# Design review: a nanobody against a Mycolicibacterium DUF4265 protein

The target, a DUF4265 domain-containing protein from Mycolicibacterium or possibly one domain of it: MTRERFDTLGPPPGTRPRGALPMRFEIDTDDEHSWPPANSETLWVLPEPEARTYRVLSIPVLADGIAVNDTVLGEFANDNLMFKGKITSGGHSTIRIFIDHQVEEGILTERIAAIISEVEAAGCTVRRSGWDLIVAVDIPTLDAYEHVYDDCLIPRGEAGELAVESACMTFDT

The starting binder, a 115-residue nanobody (VHH): QVQLVESGGGLVQAGGSLRLSCAASGFTIIHINLAWYRQAPGKEREWVAAIDYFGGETKYADSVKGRFTISRDNAKNTVYLQMNSLKPEDTAVYYCYVRLTRKYWGQGTQVTVSA

Computed backbone of the complex, before any changes:
Amino acid sequence: MTRERFDTLGPPPGTRPRGALPMRFEIDTDDEHSWPPANSETLWVLPEPEARTYRVLSIPVLADGIAVNDTVLGEFANDNLMFKGKITSGGHSTIRIFIDHQVEEGILTERIAAIISEVEAAGCTVRRSGWDLIVAVDIPTLDAYEHVYDDCLIPRGEAGELAVESACMTFDT
Amino acid sequence: QVQLVESGGGLVQAGGSLRLSCAASGFTIIHINLAWYRQAPGKEREWVAAIDYFGGETKYADSVKGRFTISRDNAKNTVYLQMNSLKPEDTAVYYCYVRLTRKYWGQGTQVTVSA
Repeated sequence: MTRERFDTLGPPPGTRPRGALPMRFEIDTDDEHSWPPANSETLWVLPEPEARTYRVLSIPVLADGIAVNDTVLGEFANDNLMFKGKITSGGHSTIRIFIDHQVEEGILTERIAAIISEVEAAGCTVRRSGWDLIVAVDIPTLDAYEHVYDDCLIPRGEAGELAVESACMTFDT
Repeated sequence: QVQLVESGGGLVQAGGSLRLSCAASGFTIIHINLAWYRQAPGKEREWVAAIDYFGGETKYADSVKGRFTISRDNAKNTVYLQMNSLKPEDTAVYYCYVRLTRKYWGQGTQVTVSA
């Protein structure tokens, strides 16, 4: 298991979405464990017509209370666009899957792939972090939420293969 | 759902020992950062001991070093705090703490050390 510390967890790799800006979300860390392993996370956001408002485009890995399609407030501090609060929900939810790494590497690789496949089959979108320990999931609808829990998260959680954290839950369950 | 339930608190004479337990549910404690905190009446919650997930490294507040030992039993999904040579100033509510990306706290267990 690799534990590498970053000053900032960057946005998803790949091409910047058209018109998007990087927004920095500060992450509270524990001194006793140096965890989470980043002081901030950068997400792609798209400016909205109202001043200082932005729409979240990236799936958060570490940022709490944020989901894709949320509208958020931002302010520039020097050259950095900083998150300053959530304005409205965009109707999506975000969960984090923590995958048990105390298995042989081949088994771990197969489990990660199976979990991702099941999550995507349920209608959700996955973002891999730089740490295989954490898999972030965008859940766009209540139906996708019910499918991913029933078909993947509950059975595998009961088997001890993963733990789930609700980073931002829009659906009443 | 992540839940933490502490037990093992009680009344003990100075110089005595207690072992606190924290049973976790809704996740496995393997590769999870674990800690104990305590809060005395009228004081802020303070860190006592921690065990990290990576190397199992333990750390202690200076006030408890050499007297307290944090440990875990992964098979029972349980974290322990062995408290020896207890002093009246150790009197507090003791809380189990887990950090994923969010912070999770138990309900607490009272430890009272009489002179």

The site includes target strands carrying Arg96, Phe98 and Leu162 through Ala167. Around them lie the N-terminus, an acidic loop running from Asp28 to Pro37, and loops bearing Leu62, Asp64, Asp100 to Gln102 and Asp132. Gly157 sits in a helix.

All structures and outcomes here come from prediction, and none has been measured. Residues are numbered sequentially along each chain, without an antibody numbering scheme. Each step alters the parent sequence, meaning the best design so far. The first parent is the starting nanobody, which the prediction cannot place reliably on the target.

## Step 1: T101W

With T101W in CDR3, the design ranks lower. The large indole ring offers far more nonpolar surface than threonine, but neither version settles into a dependable pose, so no contact can account for the drop. Thr101 stays.

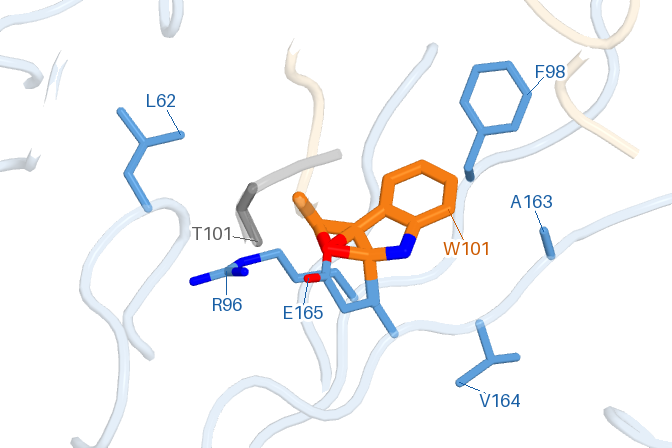
T101W near target Leu62, Arg96, Phe98 and Glu165, with the old side chain in gray, the new one in orange and target residues in blue. Throughout, dashed lines are the polar contacts of just the one model drawn; the text follows the consensus of the predictions, so the two can differ.

## Step 2: K103Y

K103Y, also in CDR3, is computed to be unfavorable. It trades a flexible, positively charged side chain for a neutral ring. Losing that charge could matter against an acidic target, but the binder's placement is too uncertain to say, and Lys103 is retained.

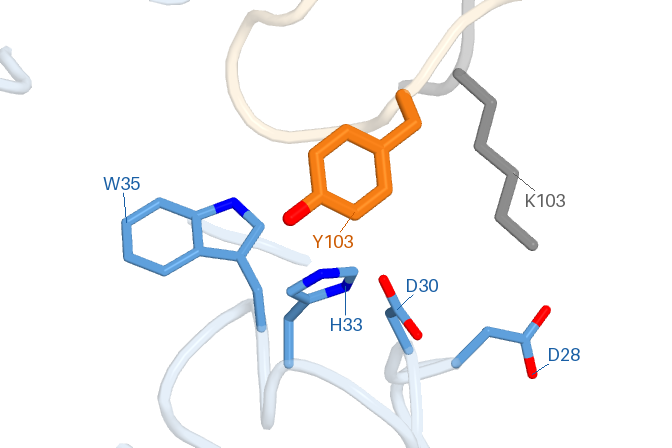
K103Y with target Asp28, Asp30, His33 and Trp35.

## Step 3: I30L

I30L in CDR1 leaves predicted affinity about the same. The substitution moves a branch along the side chain while preserving size and hydrophobicity, and the pose remains unresolved. The parent sequence is unchanged.

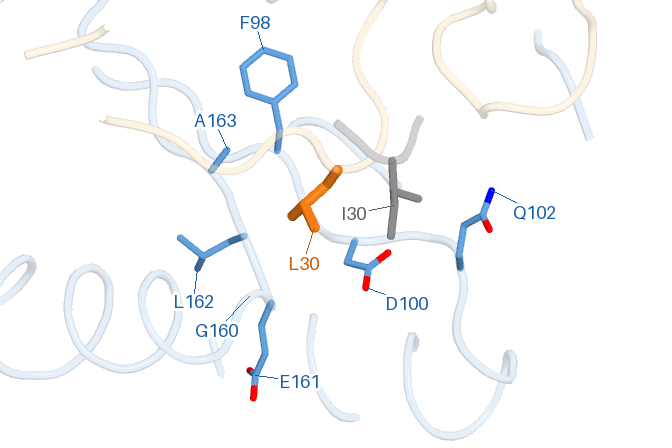
I30L with target residues including Phe98, Asp100, Leu162 and Ala163.

## Step 4: F27M+L100V

F27M+L100V ranks roughly level with the parent sequence. A CDR1 ring becomes a flexible chain and a CDR3 leucine is shortened, still without a reliable pose. The pair is not carried forward.

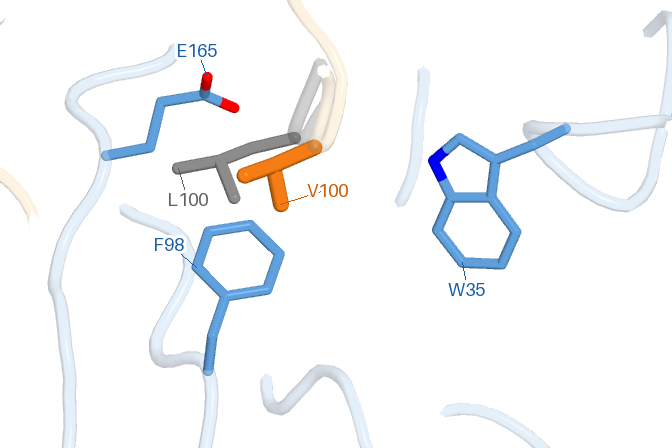
L100V with target Trp35, Phe98 and Glu165.

## Step 5: Y53G+R99N

The Y53G+R99N variant is predicted to bind worse. It removes an aromatic side chain from CDR2 and a positive charge from CDR3. With no trustworthy interface to inspect, the cost cannot be assigned to either, and both original residues stay.

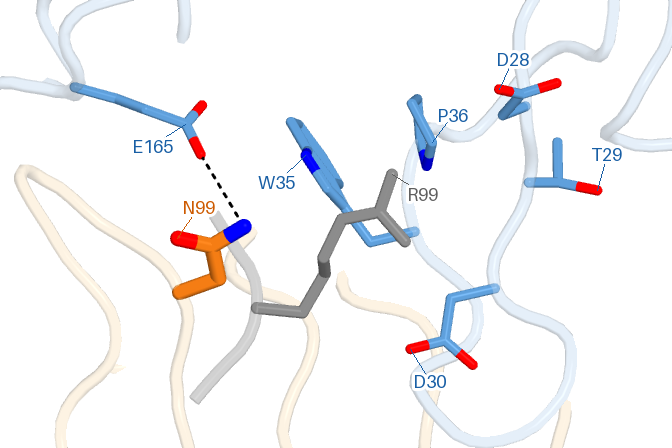
R99N with target residues including Asp28, Asp30 and Trp35.

## Step 6: T101I

T101I makes predicted affinity far higher, and the binder now adopts a confident pose. Its Ile101 nestles against target Trp35, Pro36, Leu62, Arg96 and Phe98, while its backbone hydrogen-bonds to target Glu165.

Isoleucine keeps threonine's beta branch but replaces the hydroxyl with hydrocarbon, which suits this largely nonpolar patch. Since tryptophan ranks below threonine here, the likely requirement is a hydrophobic side chain of moderate size and the right shape. T101I enters the parent sequence.

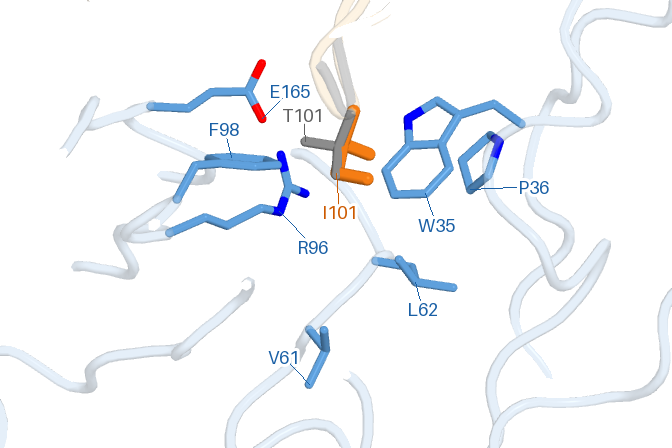
T101I among target Trp35, Pro36, Leu62, Arg96, Phe98 and Glu165.

## Step 7: F54Y+R102K

F54Y+R102K ranks higher. In CDR2, Phe54 rests on target Trp35, whereas Tyr54 lies against Thr2 and Arg3 at the target's N-terminus. In CDR3, Lys102 preserves the arginine's salt bridge to target Asp64 and its hydrogen bonds to Glu165 and the Ser166 backbone, losing the one to the Ala167 backbone. Binder Ile30 also gains contact with target Ala163.

The more polar ring may suit the N-terminal surface, and lysine evidently suffices to pair with Asp64. Neither substitution is tested alone, so the gain belongs to the pair, and both are carried forward.

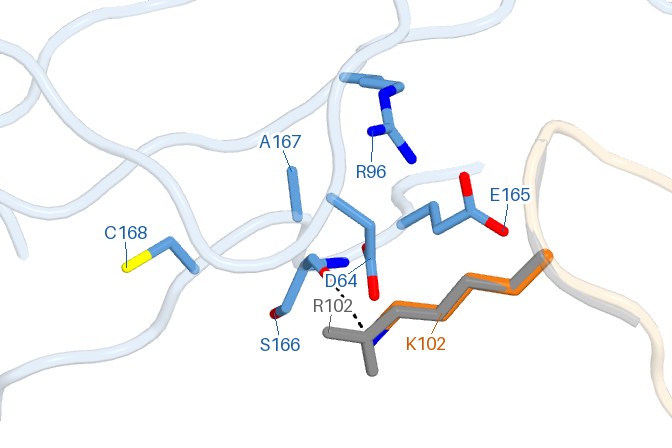
R102K with target residues including Asp64, Glu165, Ser166 and Ala167.

## Step 8: Y54F+K103E

Predicted affinity is lower with Y54F+K103E. The restored Phe54 returns to target Trp35 and makes a backbone hydrogen bond to target His101. In CDR3, the salt bridges from Lys103 to target Asp28 and Asp30 give way to a glutamate close to the like charge of Asp28. Binder Tyr97 and Arg99 also lose their polar links to Asp30.

Charge reversal beside this acidic loop is a plausible cause, although the change at position 54 may contribute. The parent sequence keeps Tyr54 and Lys103.

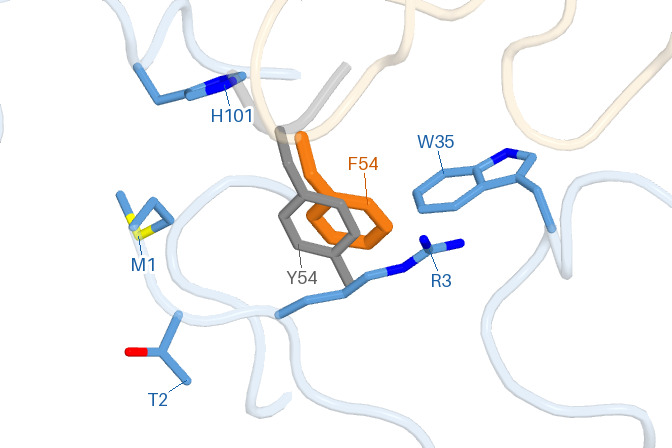
Y54F with target Met1, Thr2, Arg3, Trp35 and His101.

## Step 9: I29S

I29S in CDR1 is computed to be unfavorable. Ile29 has no consistent contact with the target, and Ser29 only grazes target Asp100. The larger changes occur elsewhere: binder Ile30 leaves target Leu162 and Ala163, and binder Tyr53 leaves Trp35. New contacts from binder Ala50 to target His33 and from Lys59 to the Glu32 backbone do not appear to compensate.

Ile29 may support the loop from within, holding its neighbor against the target. It is retained.

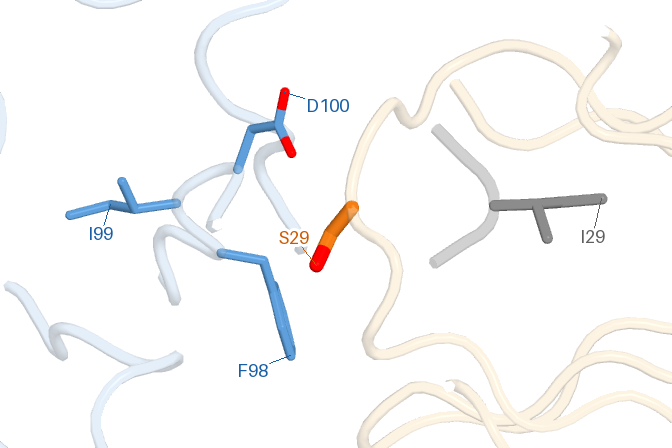
I29S near target Phe98, Ile99 and Asp100, with the old binder laid onto the new pose.

## Step 10: I32P

With I32P in CDR1, the nanobody is predicted to bind worse. Neither side chain makes lasting contact with the target, and the new packing, binder His31 on target Asp100 and Ala50 on His33, does not explain the decline. Proline may strain the loop's backbone or remove internal support. Ile32 stays.

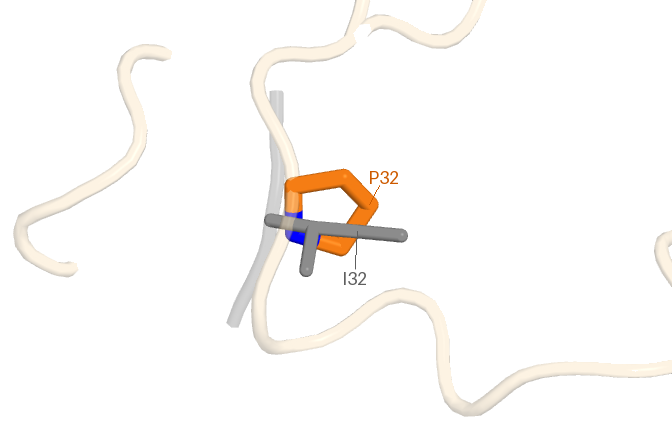
I32P, with no target residue close enough to be drawn.

## Step 11: F27L

F27L in CDR1 ranks higher. Phe27 only brushes target Val164, and Leu27 makes similarly light contact with Ala163 and Val164. Farther away, binder framework residue Tyr37 gains a hydrogen bond to target Glu32, and binder Tyr53 picks up packing on target Met1.

The local contacts seem too slight to explain the gain. Leucine may instead let the binder seat a little differently. F27L joins the parent sequence.

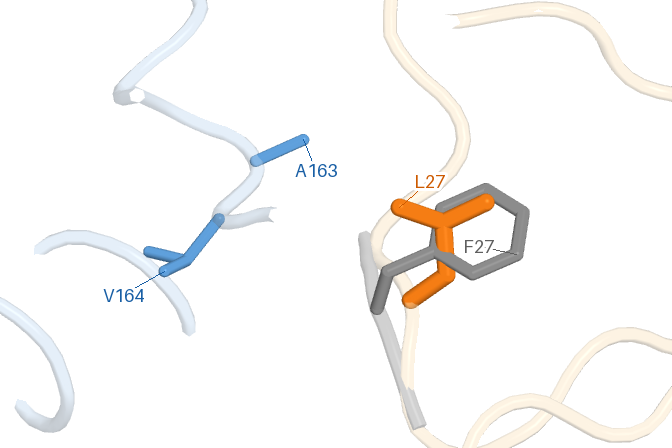
F27L beside target Ala163 and Val164.

## Step 12: E57D+L100Y

E57D+L100Y lowers predicted affinity. CDR2 position 57 has no steady partner on the target with either acid. In CDR3, Tyr100 retains the leucine's backbone hydrogen bond to target Trp35 and its packing on Phe98 and Glu165, and also reaches Ala163.

Meanwhile, binder Ile30 loses target Phe98 and Ala163, and binder Thr28 loses its hydrogen bond to the Gly157 backbone, though binder His31 gains packing on Asp100. The larger ring may crowd CDR1 off a shared surface, but a role for E57D cannot be excluded. Neither substitution is kept.

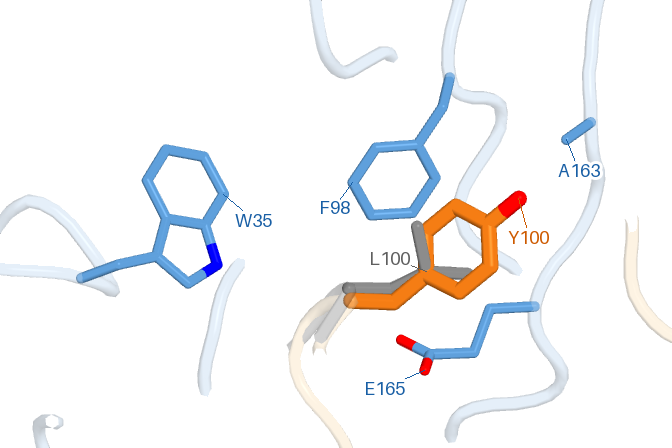
L100Y with target Trp35, Phe98, Ala163 and Glu165.

## Step 13: Y54I

The design ranks far lower with Y54I. In the current parent sequence, Tyr54 in CDR2 touches target Met1, Arg3 and Trp35. Isoleucine keeps Met1 and Arg3 but loses Trp35.

A flat ring probably spans the N-terminus and the tryptophan in a way that a shorter, branched side chain cannot. Phenylalanine also reaches Trp35 in earlier designs, consistent with that reading. Tyr54 remains.

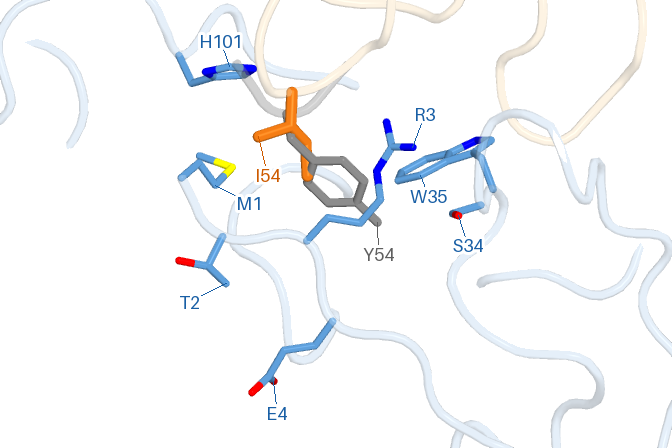
Y54I with target residues including Met1, Arg3 and Trp35.

## Step 14: Y97K

Y97K, at the base of CDR3, is computed to be strongly unfavorable. Tyr97 both rests against target Asp30 and hydrogen-bonds to it, while Lys97 forms a salt bridge instead. CDR1 suffers as well, with binder Thr28 losing the target Gly157 backbone and Ile30 losing Leu162 and Ala163.

Binder Arg99 and Lys103 already pair with Asp30 in the parent sequence, so another positive charge may add little. The ring may also help set the binder's orientation. Tyr97 is retained.

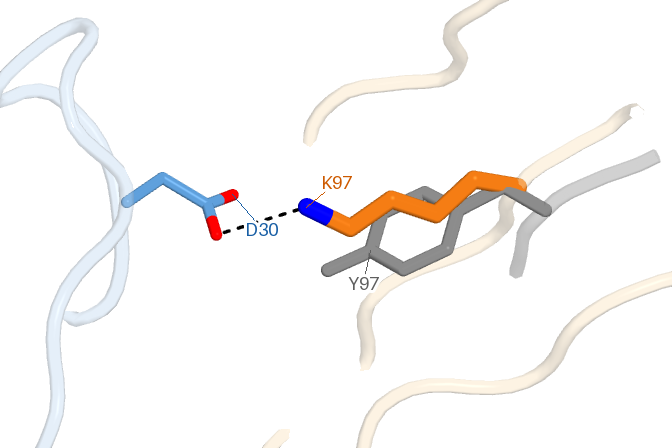
Y97K beside target Asp30.

## Step 15: L27W+Y53R

L27W+Y53R is predicted to bind much worse. In CDR1, Trp27 gives up the leucine's light contacts with target Ala163 and Val164. In CDR2, Tyr53 lies against target Met1, Trp35, His101 and Asp132, with a backbone hydrogen bond to His101, whereas Arg53 merely skims Trp35.

Binder Thr28 and His31 lose their hydrogen bonds to the target, and Ile101 loses Phe98. Binder Lys59 gains a bond to the target Glu32 backbone and Arg99 gains packing on Asp30. Removing the well-packed tyrosine is a plausible cause of the decline, but the bulky tryptophan could also disturb CDR1. Neither is carried forward.

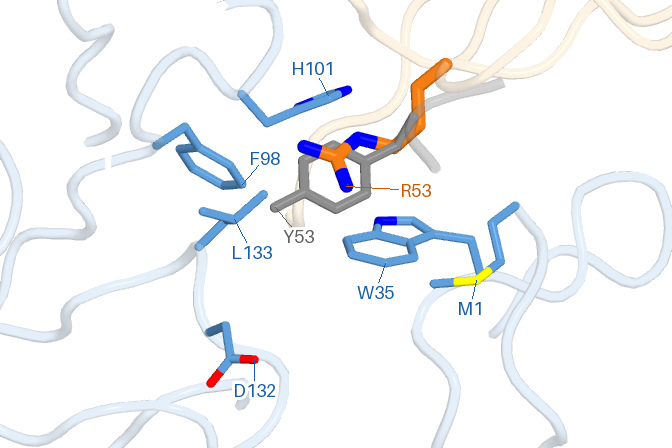
Y53R with target residues including Met1, Trp35, His101 and Asp132.

## The resulting design

The best design comes from step 11 and carries F27L+F54Y+T101I+R102K. It ranks far higher than the starting nanobody, and its predicted interface is confident.

Its sequence: QVQLVESGGGLVQAGGSLRLSCAASGLTIIHINLAWYRQAPGKEREWVAAIDYYGGETKYADSVKGRFTISRDNAKNTVYLQMNSLKPEDTAVYYCYVRLIKKYWGQGTQVTVSA

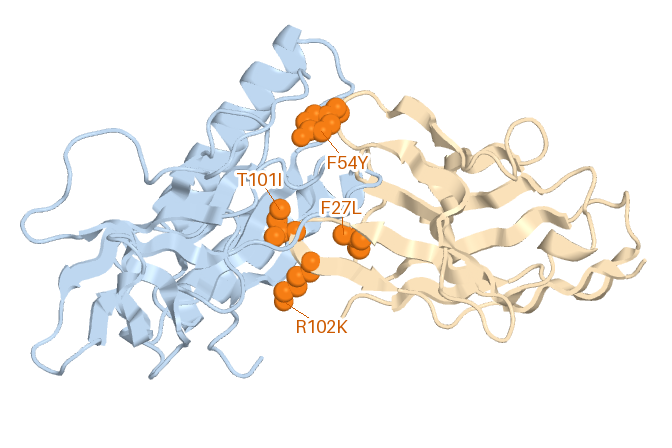
The whole final complex, with the target in pale blue, the binder in pale orange and the side chains that differ from the start as orange spheres.

## What this target wants from a binder

The predictions most clearly favor a medium-sized, branched hydrophobic side chain at binder position 101, where isoleucine meets target Trp35, Pro36, Leu62, Arg96 and Phe98. Threonine and tryptophan both fail to give a confident pose. Beside it, binder Leu100 covers Phe98, and backbone hydrogen bonds from positions 100 to 102 tie CDR3 to target Trp35 and Glu165.

Around that center, the favored designs match the target's acids with positive charge: binder Lys102 with Asp64, Arg99 with Asp30, and Lys103 with Asp28 and Asp30. Position 97 does much better as tyrosine than as lysine, despite facing Asp30.

In CDR2, the predictions favor aromatic rings against target Met1 and Trp35, with direct evidence for position 54 and only paired substitutions for position 53. In CDR1, they favor leucine over phenylalanine at 27 and retaining Ile29 and Ile32, although these residues have little or no target contact. Binder Ile30 on target Phe98, Leu162 and Ala163, and Thr28 on the Gly157 backbone, make contacts that several lower-ranking variants lose.

The modelled results argue against isoleucine at 54, lysine at 97, serine at 29 and proline at 32. With less certainty, because they appear only in pairs, they also discourage an acid at 103, arginine at 53, tyrosine at 100 and tryptophan at 27.